Minibinder variants against a Sphingomonadales single-stranded DNA-binding protein

The target was the single-stranded DNA-binding protein from Sphingomonadales.

Target sequence: MKNTVTLVGFVGNAPEIRNLPNGATVTSVWLATSRNWKDADGKRQSETEWHRVTCFNGIGKAVAEHVAKGTMIMVTGRLHYTRWTDSEGQVRHGCEIVAEQVDFLAKAKAKAETEPLLV

Starting binder sequence: SREELIQKTLRVLRILGVSERDVRRFERYLRQGDDRRPREILKDNLNPEEQYGLMQLVEKVNAMQ

This is the structural model for those sequences.
Amino acid sequence: MKNTVTLVGFVGNAPEIRNLPNGATVTSVWLATSRNWKDADGKRQSETEWHRVTCFNGIGKAVAEHVAKGTMIMVTGRLHYTRWTDSEGQVRHGCEIVAEQVDFLAKAKAKAETEPLLV
Amino acid sequence: SREELIQKTLRVLRILGVSERDVRRFERYLRQGDDRRPREILKDNLNPEEQYGLMQLVEKVNAMQ
Repeated sequence: MKNTVTLVGFVGNAPEIRNLPNGATVTSVWLATSRNWKDADGKRQSETEWHRVTCFNGIGKAVAEHVAKGTMIMVTGRLHYTRWTDSEGQVRHGCEIVAEQVDFLAKAKAKAETEPLLV
Repeated sequence: SREELIQKTLRVLRILGVSERDVRRFERYLRQGDDRRPREILKDNLNPEEQYGLMQLVEKVNAMQ
């Protein structure tokens, strides 16, 4: 039996870091992946999917140090399904990727347009 | 190491759906220190953001001795 997921994508936000009461740390990011195809009529289609990636302890520290919005990463981890009861009594379902390995592939593109040209 | 970075780059191409034929062509040119032909393969297979990201990996490989 095996539960493994590999994603390559772009980070959508600065990592969110939480310290748990027992001293453990959790770092979360949203990772965007895209698929592109042509439909039956030959028209180009695109779909972006967002994945919540949860990183514990040492992996979480590395992500917090190296990852920003727009960083390209490869994540290897496992699917973890969550459920909870909301304040209205409704059962809610979620999915996250618990990271077992993160590879930092490429830095975000430079922000050349946030500063005017001085020359 | 350079070899580990090459293998990681090839794995990323496969995950992104690049055909094994094009991955093998890419590997051959990458090992020769070429940056033009790998860029052409990326352009044929990937969107512009993916191309930008993968070219950073190519540049790192070519910068290693």

All structures and binding outcomes described here were computed predictions, and none was measured.

(1) After the binder mutation Leu57Met, the variant showed a predicted gain in affinity over the starting design. Leu57, in helix 4 of the binder, lay against Leu105 in a strand of the target, and Met57 kept that partner. Methionine is also nonpolar but is unbranched and more flexible, which may have let it fit the leucine better. This variant became the parent, the best design so far and the basis for the next mutation.

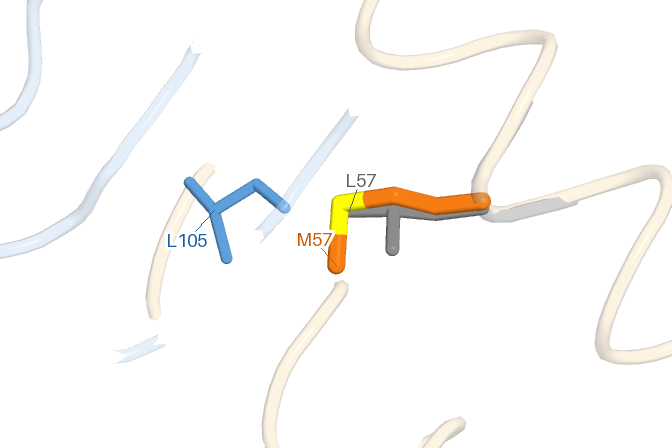
Leu57Met is shown with the old side chain in gray, the new one in orange and target Leu105 in blue. The close-ups each come from a single predicted structure, whose polar contacts are dashed; the description keeps to bonds found in a majority of the models.

(2) Val12Tyr was predicted to give a far worse binder than the parent. Val12, in binder helix 1, rested on target Met74 and Leu105, whereas the tyrosine variant could not be placed reliably on the target. A large phenolic ring probably did not fit the space that valine occupied against these nonpolar strand residues. The parent was kept.

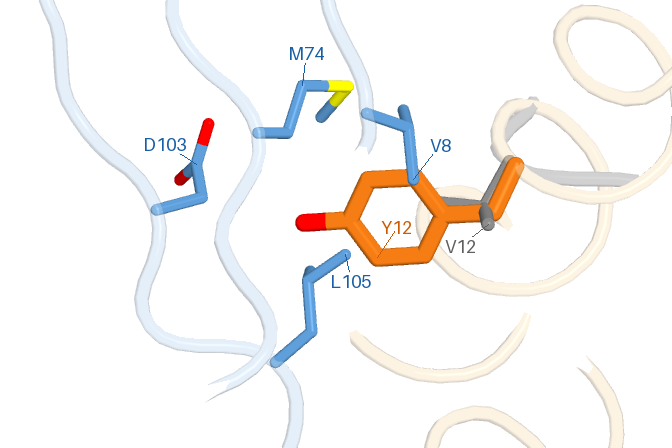
Val12Tyr is laid onto the parent's pose beside target Val8, Met74, Asp103 and Leu105.

(3) Val12Leu/Glu49Leu produced much looser predicted binding than the parent. The mutations lengthened the binder side chain facing target Met74 and Leu105 and removed the charge from a helix 4 residue lying against target Phe10. No dependable binding arrangement emerged, and this variant alone could not show which mutation was responsible. Neither was carried forward.

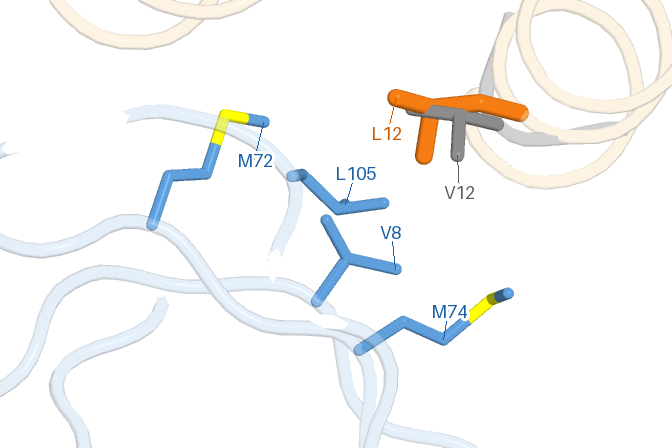
Val12Leu is shown with target Val8, Met72, Met74 and Leu105.

(4) For Leu16Trp/Glu50Ile against the parent, the computed advantage lay heavily with the parent. There, binder Leu16 in helix 1 contacted target Val8, while binder Glu50 in helix 4 only grazed target Phe10. The variant's position on the target was uncertain, so its contacts could not be assigned. Crowding by the indole ring or loss of a polar side chain at the interface edge could each have contributed, and both mutations were dropped.

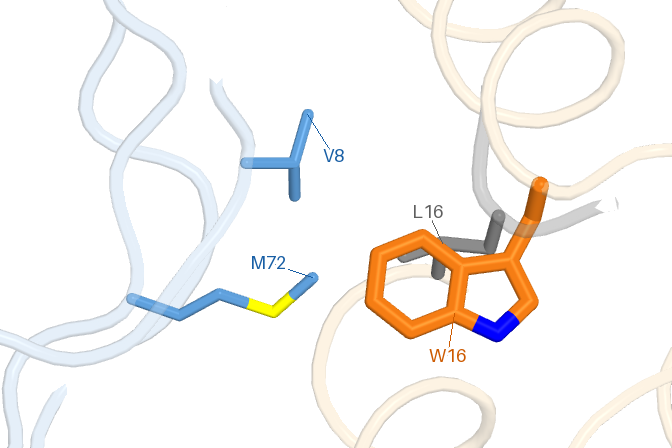
Leu16Trp is shown with target Val8 and Met72.

(5) Checked in silico, Tyr52Gln/Gly53Val looked like a downgrade. In binder helix 4, Gln52 preserved the tyrosine's contact with Lys109 in a target loop. Binder Gly53 had scarcely reached target Met72 and Ala106, whereas valine pressed against both, as well as target Phe10 and Leu105. Target Met72 also lost its contact with binder Leu54 and gained one with binder Leu16. The added bulk may have shifted the helices instead of filling a gap, although the two mutations were not separated. The parent was retained.

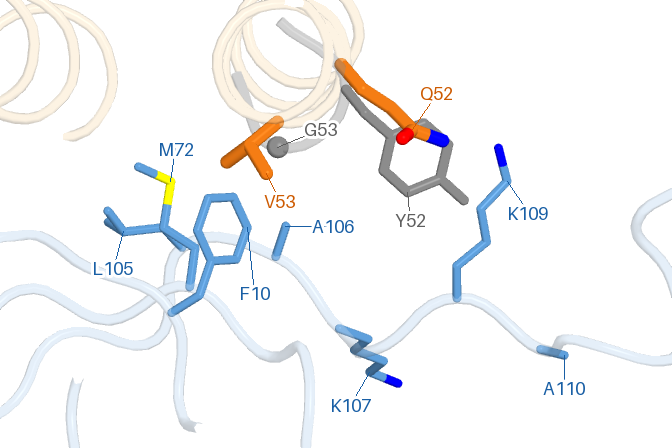
Tyr52Gln/Gly53Val is shown with target Phe10, Met72, Leu105, Ala106, Lys107, Lys109 and Ala110.

(6) The model suggested that Glu49Leu left affinity about where it was. Leucine lay against target Phe10 as glutamate had, so a more hydrophobic partner for the ring brought no evident benefit, and the parent stayed. Because this mutation was neutral alone, Val12Leu was the likely cause of the large loss in variant 3. Binder position 12 apparently had little room for even a modestly larger, differently branched side chain.

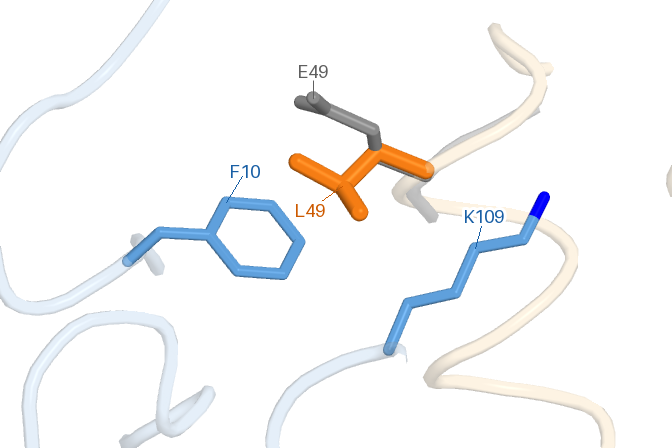
Glu49Leu is shown with target Phe10 and Lys109.

(7) After Val12Ala, the binder showed a predicted loss in affinity relative to the parent. Valine had been seated on target Met74 and Leu105, but alanine only brushed these residues and target Val8. A new hydrogen bond from binder Arg11 to target Thr76 and a new contact between binder Ile15 and target Met74 did not compensate. Alanine probably underfilled a site that leucine and tyrosine overfilled, and Val12 was kept.

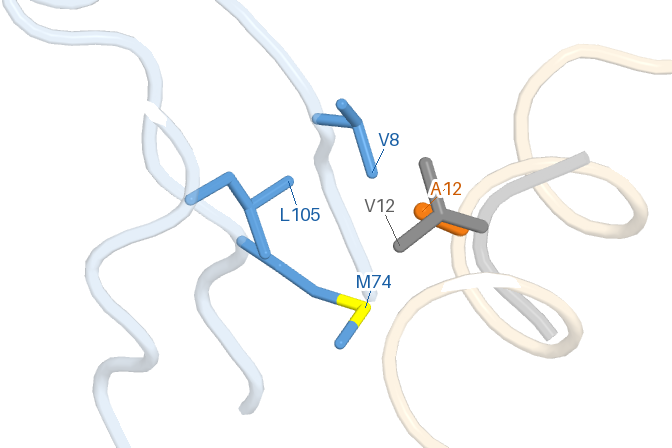
Val12Ala is shown with target Val8, Met74 and Leu105.

(8) Ile15Arg was predicted to make a much worse binder. Ile15 in binder helix 1 had contacted target Val8, and with arginine there was no trustworthy model of the complex. A long, charged side chain was probably a poor match for this largely nonpolar part of the strand surface, since burying a charge without a partner is costly. The mutation was not retained.

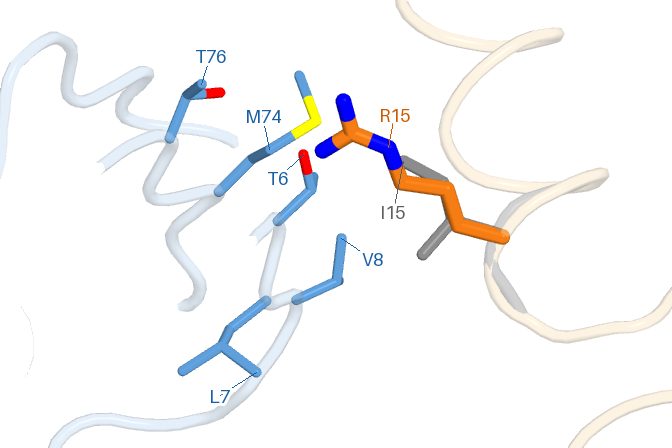
Ile15Arg is laid onto the parent's pose beside target Thr6, Leu7, Val8, Met74 and Thr76.

(9) Glu49Arg, compared with the parent, produced tighter modelled binding. Both the old and the new side chain lay against target Phe10, so the contacts did not explain the gain. Arginine can interact favorably with an aromatic ring through its guanidinium group, but such an interaction was not established here. The variant, carrying Glu49Arg/Leu57Met, became the parent.

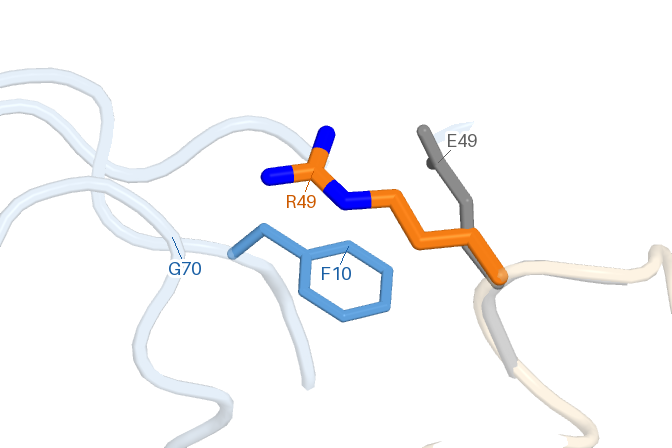
Glu49Arg is shown with target Phe10 and Gly70.

(10) Tyr52Asp against the parent was roughly a tie in predicted binding. Aspartate touched target Lys109 as tyrosine had, without forming a salt bridge in this model despite its complementary charge. The aromatic ring therefore seemed dispensable beside this target loop, but the parent remained unchanged.

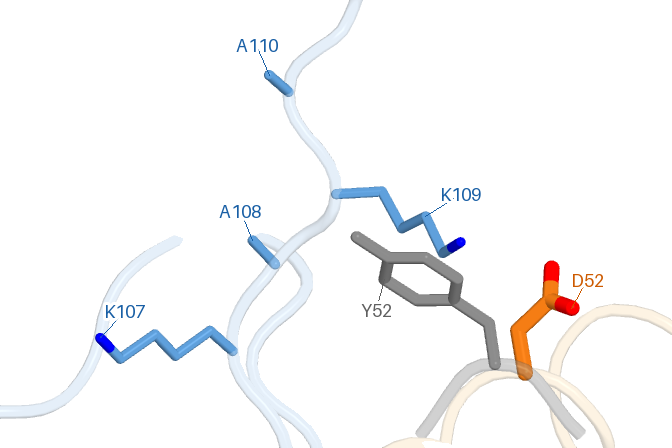
Tyr52Asp is shown with target Lys107, Ala108, Lys109 and Ala110.

(11) In silico, Arg49Ile looked like a severe downgrade. Isoleucine still met target Phe10, but binder Lys8 lost its contact with target Leu105, and binder Glu50 lost its contact with target Phe10. Leucine had been tolerated at this position, so hydrophobicity alone was an unlikely cause. Isoleucine branches closer to the backbone, which may have disturbed helix 4 or its seating on the target. Arg49 was kept.

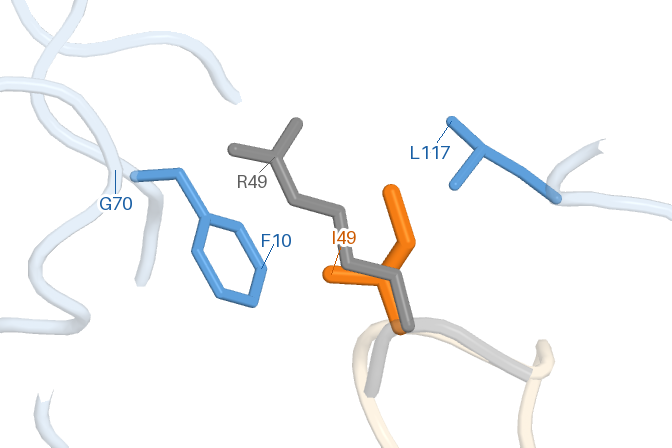
Arg49Ile is shown with target Phe10, Gly70 and Leu117.

(12) The model suggested that Tyr52Asp/Lys60Arg left affinity higher than before. Binder Asp52 again maintained the contact with target Lys109. Farther along helix 4, binder Lys60 had made only glancing contact with target Phe104 and Leu105, whereas Arg60 formed a hydrogen bond to the backbone of target Leu105. Since Tyr52Asp alone had been neutral on the same parent, the gain probably came from arginine's longer reach and extra hydrogen bond donors. Both mutations entered the new parent.

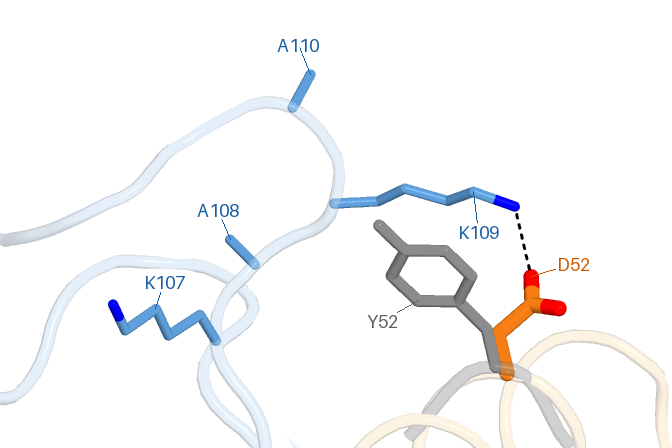
Tyr52Asp, from the double mutant, is shown with target Lys107, Ala108, Lys109 and Ala110.

(13) After Ile15Val/Leu54Ile, the binder showed a computed gain in affinity over the parent. In helix 1, binder Val15 kept the contact with target Val8 and, although smaller than isoleucine, also met target Thr6. In helix 4, binder Ile54 only skimmed target Met72, on which leucine had rested. The two conservative changes may have let the helices settle better on the strands, but neither could be credited separately. Both were carried forward.

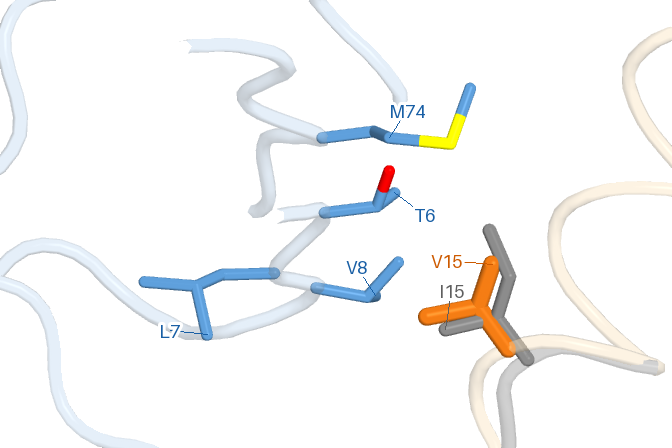
Ile15Val is shown with target Thr6, Leu7, Val8 and Met74.

(14) Asp52Gln was predicted to give a worse binder. In the current parent, binder Asp52 formed a salt bridge with target Lys109, and neutral glutamine touched the lysine without that pairing. Loss of the charge was the likely cause, suggesting that aspartate contributed more in this background than it had in variant 10. Asp52 was retained.

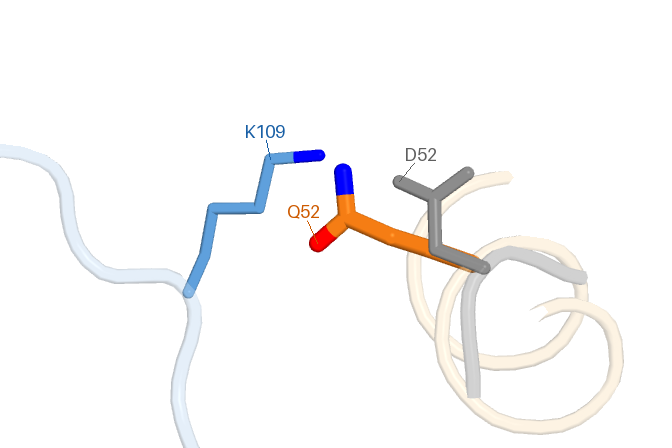
Asp52Gln is shown with target Lys109.

(15) Asp52Phe produced looser modelled binding than the parent. The phenylalanine ring lay against target Lys109 and also reached target Ala112, but the salt bridge was gone. The added nonpolar contact apparently did not replace the charge pair, consistent with the glutamine result. The parent was kept.

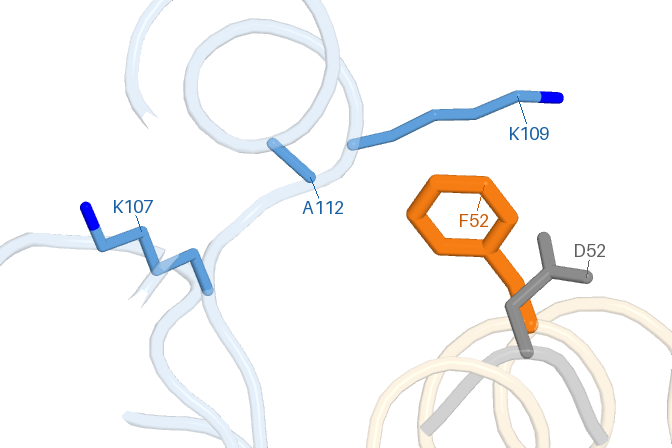
Asp52Phe is shown with target Lys107, Lys109 and Ala112.

(16) For Glu50Phe/Met57Tyr against the parent, the predicted advantage went to the parent by a wide margin. Binder Glu50 had been at the fringe of target Phe10 and Met72, and binder Met57 had rested on target Leu105. With aromatic rings at both helix 4 positions, the binder found no well-defined placement. Steric crowding was a plausible cause, but it could not be assigned to either mutation, and neither was kept.

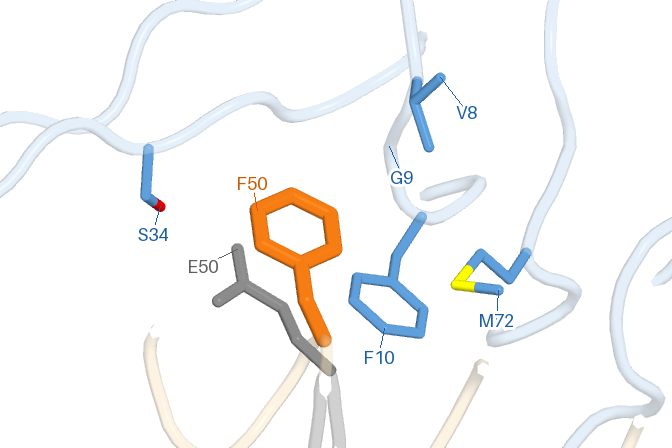
Glu50Phe is shown with target Val8, Gly9, Phe10, Ser34 and Met72.

(17) Checked in silico, Arg49Glu looked about even with the parent. Glutamate contacted target Phe10 just as arginine did. The reverse mutation had helped in variant 9, so the benefit of arginine may have depended on the rest of the binder sequence; the contacts did not account for the difference. Arg49 stayed in place.

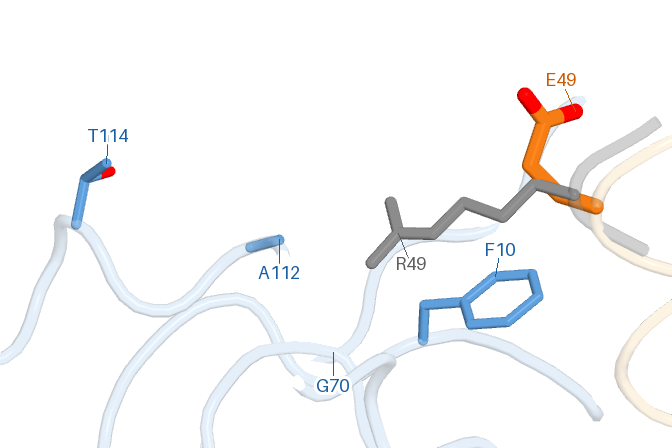
Arg49Glu is shown with target Phe10, Gly70, Ala112 and Thr114.

The best design overall was variant 13, which carried Ile15Val/Glu49Arg/Tyr52Asp/Leu54Ile/Leu57Met/Lys60Arg. It was predicted to bind far better than the starting design, and its interface was modelled with confidence.

Final binder sequence: SREELIQKTLRVLRVLGVSERDVRRFERYLRQGDDRRPREILKDNLNPREQDGIMQMVERVNAMQ

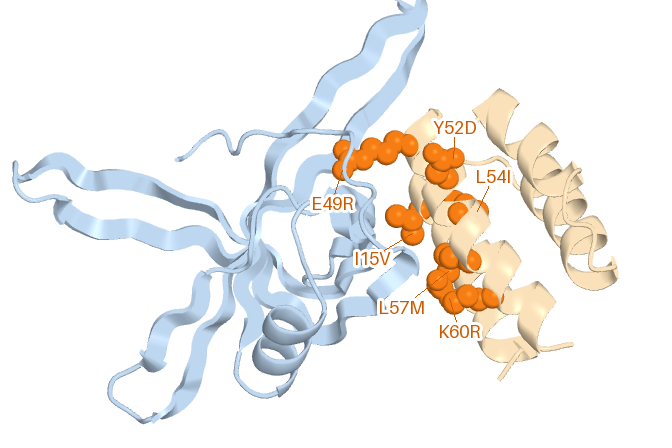
The final complex is shown with the target in pale blue, the binder in pale orange and the side chains that differ from the start as orange spheres.

Against this target, the predictions favored closely fitted aliphatic side chains over the exposed strands. Binder Val12, lying on target Val8, Met74 and Leu105, appeared especially sensitive to size, as variants with either smaller or larger residues there fared worse. Around it, the favored design placed binder Val15 on target Thr6 and Val8, binder Leu16 on target Val8, and binder Arg11 against target Met74. At binder position 57, flexible methionine was preferred to leucine against target Leu105.

Around this nonpolar center, the predictions favored polar side chains with specific partners: an aspartate at binder position 52 paired with target Lys109, and an arginine at binder position 60 reaching the backbone of target Leu105. The salt bridge from binder Lys8 to target Asp103 and the hydrogen bond from binder Gln56 to the backbone of target Lys107 appeared in both the starting and final designs, although neither was tested by mutation. Facing target Phe10, binder position 49 accepted arginine, glutamate or leucine, with arginine ahead in one background only.

The predictions disfavored arginine at binder position 15, isoleucine at 49, and removal of the charge at 52 once its salt bridge had formed. Variants that added bulk at binder position 53, or aromatic rings at 16, 50 and 57, also fared poorly, though each of these changes came paired with another mutation. Overall, predicted binding seemed to depend more on side chains of suitable size and shape than on making additional contacts.